Sequence edits in a minibinder against ribosomal protein eL18

The target is eL18, a protein of the large ribosomal subunit of Picrophilus torridus. Its sequence is: MSVKVEKKTDSYLKDTIQKLLERSRESGSVFWRDIAIRLSSSRKNYATVNLGKLQRIASDDDIIVIPGYLLSSGVFNKKIKVSAFKISEKALKKLNDAGSEFVNLVDLASENPKGTNIKIIR

The starting binder is an 83-residue miniprotein: NKEEEEKKINKILDEIWEIEKKFDDDIDDEKDEEGQIYIGKMMSLGMKAFSGKVTLKESKKIKKEAKKQYKEFKKYEKRKKNQ

Computed backbone of the complex, before any changes:
Amino acid sequence: MSVKVEKKTDSYLKDTIQKLLERSRESGSVFWRDIAIRLSSSRKNYATVNLGKLQRIASDDDIIVIPGYLLSSGVFNKKIKVSAFKISEKALKKLNDAGSEFVNLVDLASENPKGTNIKIIR
Amino acid sequence: NKEEEEKKINKILDEIWEIEKKFDDDIDDEKDEEGQIYIGKMMSLGMKAFSGKVTLKESKKIKKEAKKQYKEFKKYEKRKKNQ
Repeated sequence: MSVKVEKKTDSYLKDTIQKLLERSRESGSVFWRDIAIRLSSSRKNYATVNLGKLQRIASDDDIIVIPGYLLSSGVFNKKIKVSAFKISEKALKKLNDAGSEFVNLVDLASENPKGTNIKIIR
Repeated sequence: NKEEEEKKINKILDEIWEIEKKFDDDIDDEKDEEGQIYIGKMMSLGMKAFSGKVTLKESKKIKKEAKKQYKEFKKYEKRKKNQ
């Protein structure tokens, strides 16, 4: 069995949770604490969302957080800012091609510490 | 114990994610009926894995099925490419 970078997923998850909790404490906002709590639960509770779902429910200029996984299936042409725990390469390309932006959770927490106007999508 | 079982489930779910991600990255612009079936099956398996109700036994079953469906997709891909 070959060891791949993906085998470090537990440490990436733990690092993400710790950093989100730090951002929450620094800002005084409960939003990122709630996201960290969702990620610290069992992964069977993580959201799995494809771009087709975002197309149906998002509006242009939305800021969206997915506590889980973002995949590429479906038609997508909205202009939004999206964050998730993980994203496929194809989903990232389709998002960027539509003029949208992907930001990882820790970076979004840094630029929007209060979680203002962020929609959580499961 | 429950904590050890949850760690095993999480590891299996990470493996399922890697299969789902690789499938999602590989399949592009498939419009024919057969290609659409593979998309539907893999999305269903991913949704089932991350529904919040999966047991250790179910997670192992989903992983086995995801590997099978990815393998069948690669066979389909080769057959289509050779036509």

The site on the target runs from Ser42, Arg43 and Lys44, across a strand bearing Tyr69 and Leu71, to the Ser72–Gly74 loop and the stretch from Lys86 to Lys94. All complexes described here are models, and the binding outcomes are predicted from them rather than measured. Each mutant is made from and compared with the template, the best design so far. The first template is the starting binder, which cannot be placed reliably on the target.

With I27V present, the binder's predicted hold on the target remains equally poor. Shortening this loop side chain leaves the binder without a settled position, and the edit is dropped.

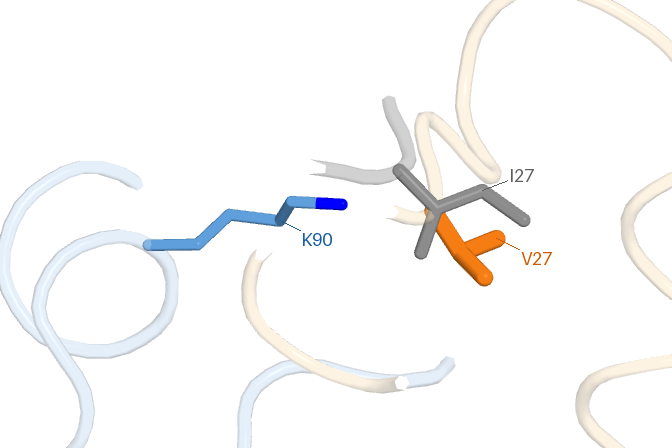
I27V is shown near target Lys90, with the old side chain gray, the new one orange and target residues blue. Throughout, dashed lines are the polar contacts of just the one model drawn; only those that persist from model to model count as bonds in the text.

Adding L13Q should make binding far tighter. The binder now takes up a defined position, with Gln13 in its first helix resting against target Arg43. A polar amide may suit that charged neighborhood, but without a reliable earlier complex the cause is uncertain. This mutant becomes the template.

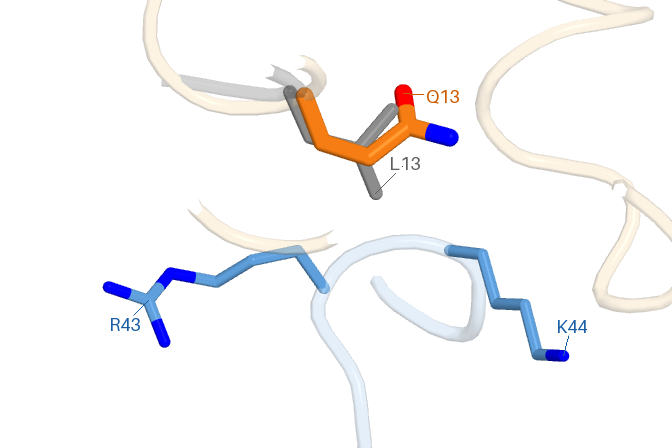
L13Q is shown with target Arg43 and Lys44.

If N10D, E15K, E20M and E33P are introduced, binding is predicted to improve. Binder Asp10 keeps the asparagine's hydrogen bonds to target Ser42 and the Arg43 backbone, and its charge adds a salt bridge to Arg43. Binder Met20 grazes target Thr48 and Leu71, while positions 15 and 33 make no lasting contact before or after. Elsewhere, binder Glu6 pairs with target Lys44, and binder Glu30 reaches target Gly74 and Lys94. No edit can be credited alone, and all four enter the template.

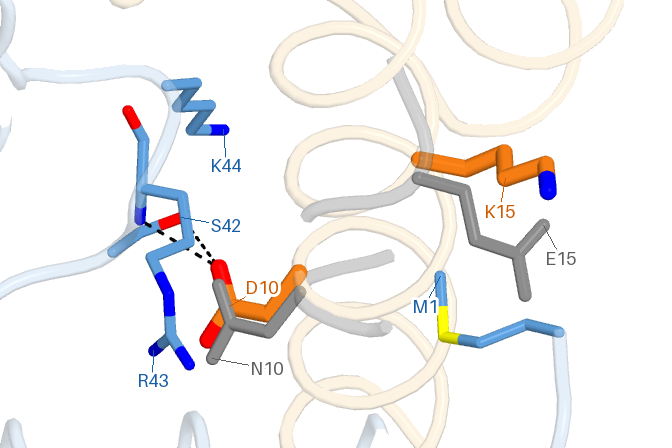
N10D and E15K are shown with target Met1, Ser42, Arg43 and Lys44.

For D10Q, W17I, I27S and G52N together, the takeaway is that predicted binding deteriorates sharply. The binder no longer docks reliably. In the template, Trp17 lies across target Tyr69, Leu71, Lys86 and Ile87, a surface that isoleucine probably cannot cover. The other edits also alter residues that hydrogen-bond to the target, so the blame may be shared. The template is unchanged.

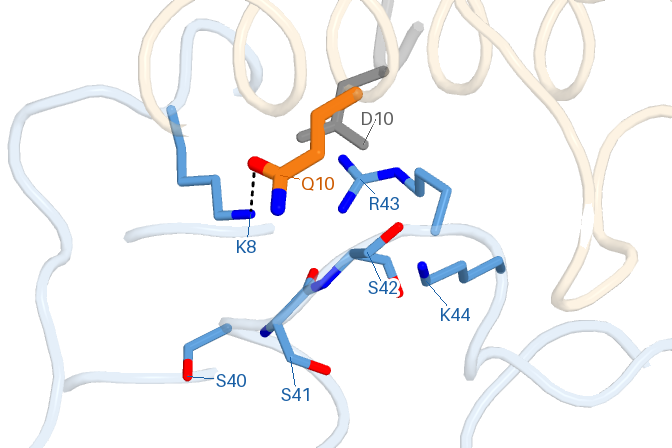
D10Q is shown with target Lys8 and Ser40 through Lys44.

The pair K31N and V54I is worth a look, because it hardly moves predicted binding. Binder position 31 stays off the interface. Val54 in the binder leans on target Lys44, whereas Ile54 makes a backbone hydrogen bond to target Arg43. Binder Lys21 gains a salt bridge to target Glu89 as binder Glu6 loses its polar contacts, perhaps an even exchange. Neither edit is kept.

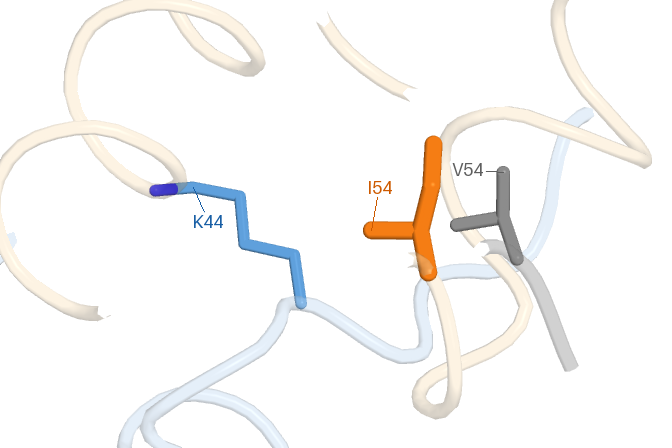
V54I is shown with target Lys44.

With W17L, D24Y, F50L and V54W present, the binder's hold is expected to loosen greatly. No dependable complex remains. Leucines replace binder Trp17 and Phe50, whose rings both meet target Tyr69. Bulky rings also replace binder Asp24, which hydrogen-bonds to target Ser72 and Ser88, and binder Val54, beside target Lys44. Lost packing and new crowding are both plausible causes, and the mutant is discarded.

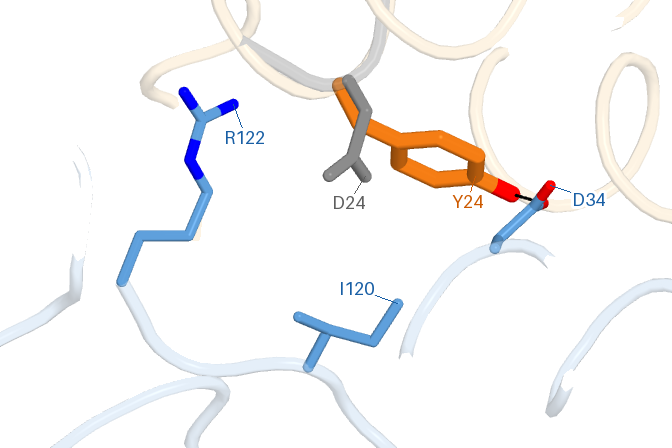
D24Y is shown with target Asp34, Ile120 and Arg122, with the old binder laid onto the new pose.

Adding K21N and D24T should make binding far weaker. Binder position 21 touches target Ser88 as either lysine or asparagine. Binder Thr24 stays against target Leu71 and makes a backbone hydrogen bond to Ser72, but loses the aspartate's network with target Ser72 and Ser88. A carboxylate is well suited to accepting bonds from serine hydroxyls, so its removal is the likelier cause, although it is not tested alone. The template stands.

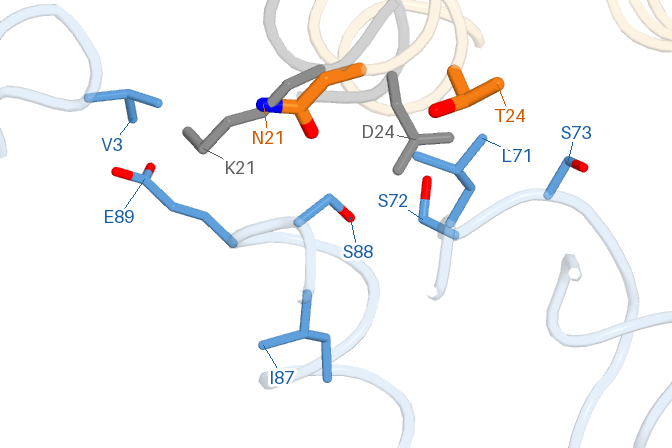
D24T and K21N are shown with target Leu71, Ser72, Ser88, Glu89 and nearby residues.

If D10N, G40A, S44A and V54I are introduced, modeled binding stays about the same. Binder Asn10 gives up the salt bridge to target Arg43 but retains the hydrogen bonds. Positions 40 and 44, in the binder's second helix, remain free of steady contact, and binder Ile54 meets target Lys44 as valine does. None of the edits is carried forward.

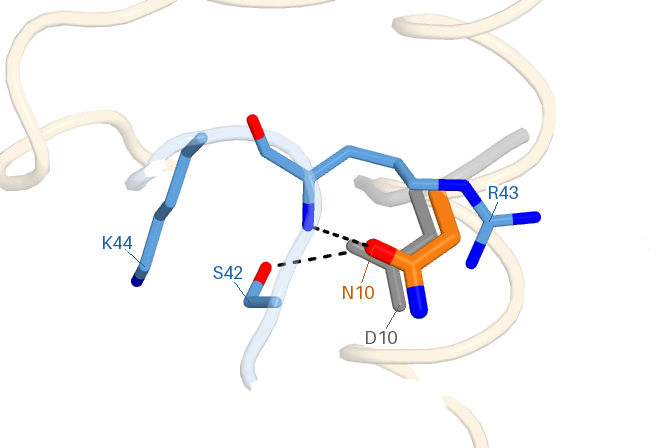
D10N is shown with target Ser42, Arg43 and Lys44.

For D10N, Q13G, M20L and V54A, the takeaway is that predicted binding holds steady. Binder Gly13 loses contact with target Arg43, Ala54 only brushes target Lys44, and Leu20 remains marginal at target Leu71. These side chains appear to contribute little, though new contacts, such as binder Ile9 against target Lys44, may compensate. The template is retained.

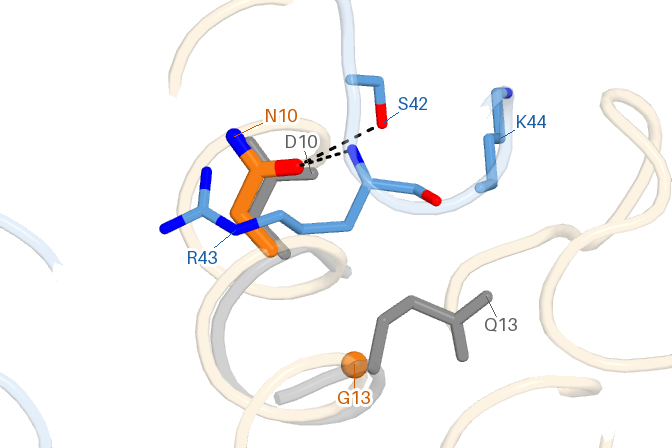
D10N and Q13G are shown with target Ser42, Arg43 and Lys44.

Q13K is worth a look, because it severely impairs predicted binding. Binder Lys13 still lies against target Arg43 and adds a hydrogen bond to the Ser42 backbone. However, binder Asp10 loses its hydrogen bonds to that segment, and binder Glu6 loses its salt bridge to target Lys44. A positive charge beside this basic patch probably unsettles the neighboring interactions. The edit is rejected.

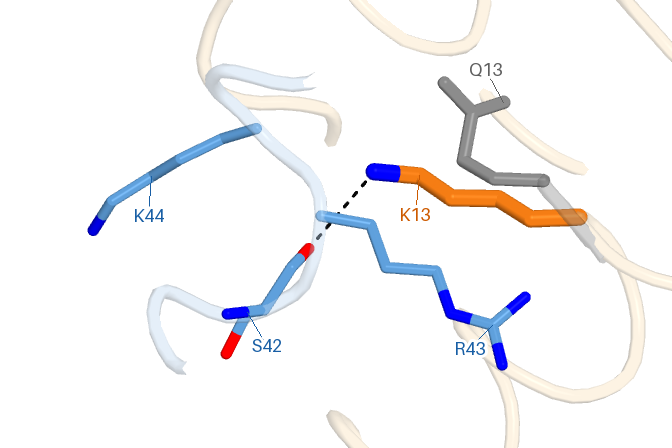
Q13K is shown with target Ser42, Arg43 and Lys44.

With D10N and D25N present, the binder's predicted grip is essentially unchanged. Binder Asn25 preserves the aspartate's hydrogen bonds to the backbone of target Glu89 and Lys90, and also bonds to the Glu89 side chain. Binder Asn10 again keeps its hydrogen bonds without the salt bridge. A short polar group seems sufficient at both positions, but neither edit is adopted.

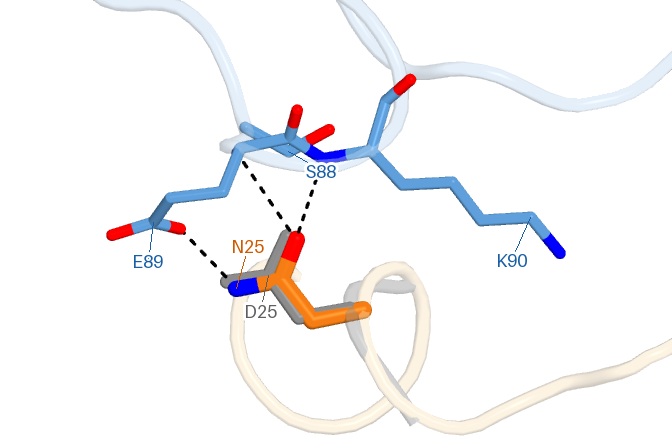
D25N is shown with target Ser88, Glu89 and Lys90.

Adding D10N alone should make binding little different. The hydrogen bonds to target Ser42 and Arg43 persist, while the salt bridge to Arg43 disappears, as do those made by binder Glu6 and Glu30. The charge at position 10 thus appears dispensable, and N10D is unlikely to explain the earlier four-edit gain by itself. The template keeps Asp10.

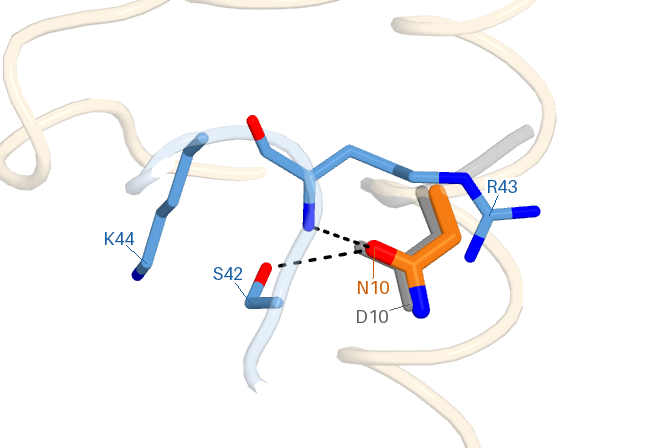
D10N is shown beside target Ser42, Arg43 and Lys44.

If Q13E and D14L are introduced, binding is predicted to weaken greatly. Binder Glu13 trades contact with target Arg43 for a salt bridge to Lys44. Binder Leu14 removes a close approach of like charges at target Asp10, but also the salt bridge from binder Asp14 to target Arg43. The binder shifts, and its own Asp10 loses the hydrogen bond to target Ser42. Either edit could be pulling the helix out of place, and both are dropped.

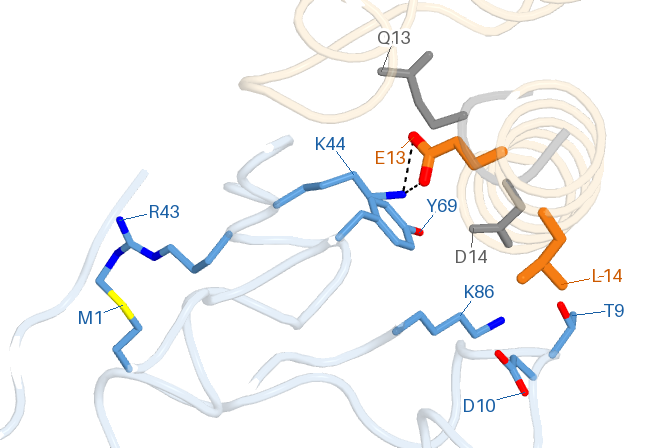
D14L and Q13E are shown with target Thr9, Asp10, Arg43, Lys44 and nearby residues.

For D14H and A49Q, the takeaway is that computed binding deteriorates. Binder His14 touches target Thr9 and hydrogen-bonds to target Asp10, but lacks the salt bridge to Arg43. Binder Gln49 loses only the alanine's faint contact with target Lys44. Both mutants that replace Asp14 fare worse, suggesting that its attraction to the arginine outweighs the nearby repulsion, though neither isolates the effect. The template stays.

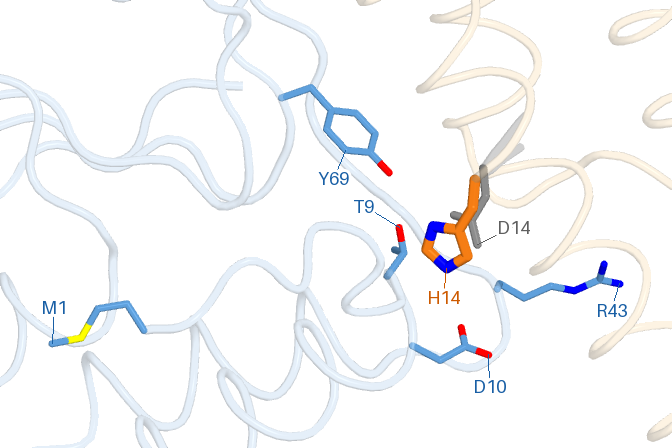
D14H is shown with target Met1, Thr9, Asp10, Arg43 and Tyr69.

The pair Q13L and I27V is worth a look, because it slightly improves predicted binding. Binder Leu13 extends the glutamine's contact with target Arg43 to Lys44, plausibly along the nonpolar stems of these side chains. Binder Val27 keeps the backbone hydrogen bond to target Lys90, and nearby binder Asp29 engages target Gly74 and Lys94. This mutant becomes the template. Glutamine at position 13 is evidently no longer needed, and the contacts do not explain its large early benefit.

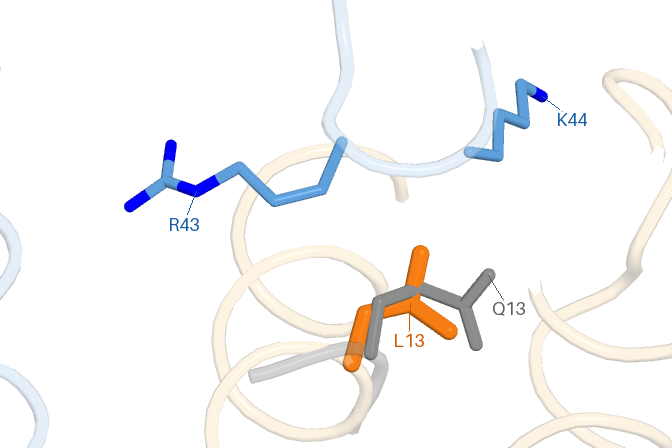
Q13L is shown with target Arg43 and Lys44.

With F50W present, the binder's hold is expected to stay much the same. Binder Phe50 rests on target Arg43 and Tyr69. Tryptophan keeps the Tyr69 contact, reaches target Lys44 and Thr48, and hydrogen-bonds to the Arg43 backbone. Hydrogen bonds lost by binder Asp10 and Asp29 may cancel these gains, and the template keeps phenylalanine.

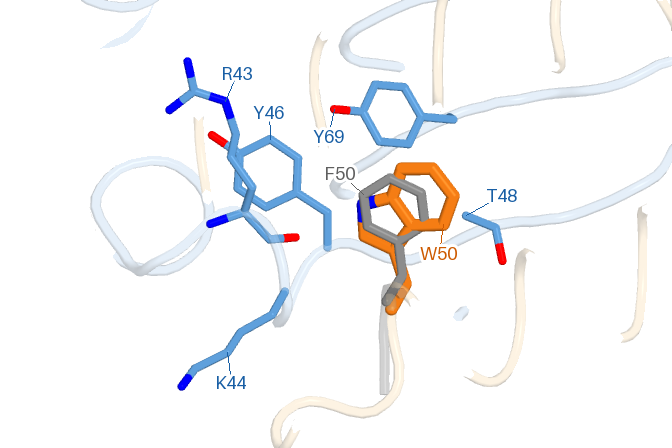
F50W is shown with target Arg43, Lys44, Tyr46, Thr48 and Tyr69.

Adding K11A should make no real difference to binding. Alanine removes the contact between binder Lys11 and target Glu6, and the binder's own Glu6 loses its salt bridge to target Lys44. Both interactions appear peripheral, and the edit is not kept.

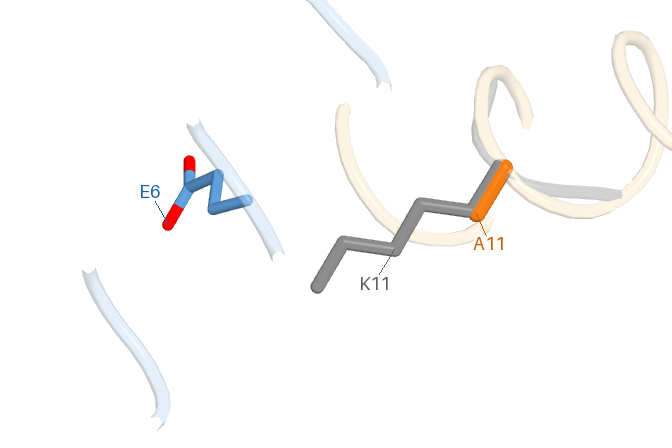
K11A is shown with target Glu6.

The best design overall is the template produced by Q13L and I27V. It differs from the start by N10D, E15K, E20M, I27V and E33P, has a confidently modeled interface and is predicted to bind far better. Since I27V alone does not help the starting binder, the other four edits, as a group, make the difference between that mutant and this one. The final sequence is: NKEEEEKKIDKILDKIWEIMKKFDDDVDDEKDPEGQIYIGKMMSLGMKAFSGKVTLKESKKIKKEAKKQYKEFKKYEKRKKNQ

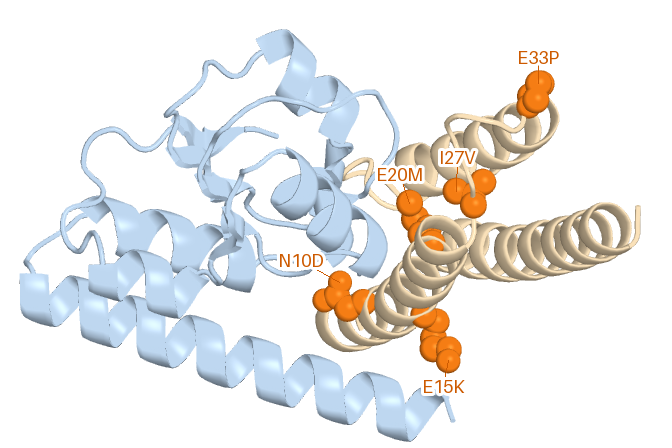
The final complex is shown with the target pale blue, the binder pale orange and side chains that differ from the start as orange spheres.

The predictions favor a binder whose first helix carries most of the interface. They point to a large aromatic residue at position 17 over target Tyr69 and Leu71, an aspartate at 24 between target Ser72 and Ser88, and an aspartate at 14 facing target Arg43, although each preference is inferred from combined edits. Binder positions 10 and 25 suit short hydrogen-bonding side chains, either aspartate or asparagine. Position 13 accepts leucine, glutamine or even glycine once the surrounding sequence is favorable. In the binder's loops, position 50 takes phenylalanine or tryptophan, and position 54 tolerates valine, isoleucine or alanine.

The predictions most clearly disfavor lysine at binder position 13, beside target Arg43 and Lys44. They also disfavor combinations that shrink binder Trp17 or replace binder Asp14 or Asp24. Preserving these central contacts appears to matter more for predicted binding than adding salt bridges at the edge of the site.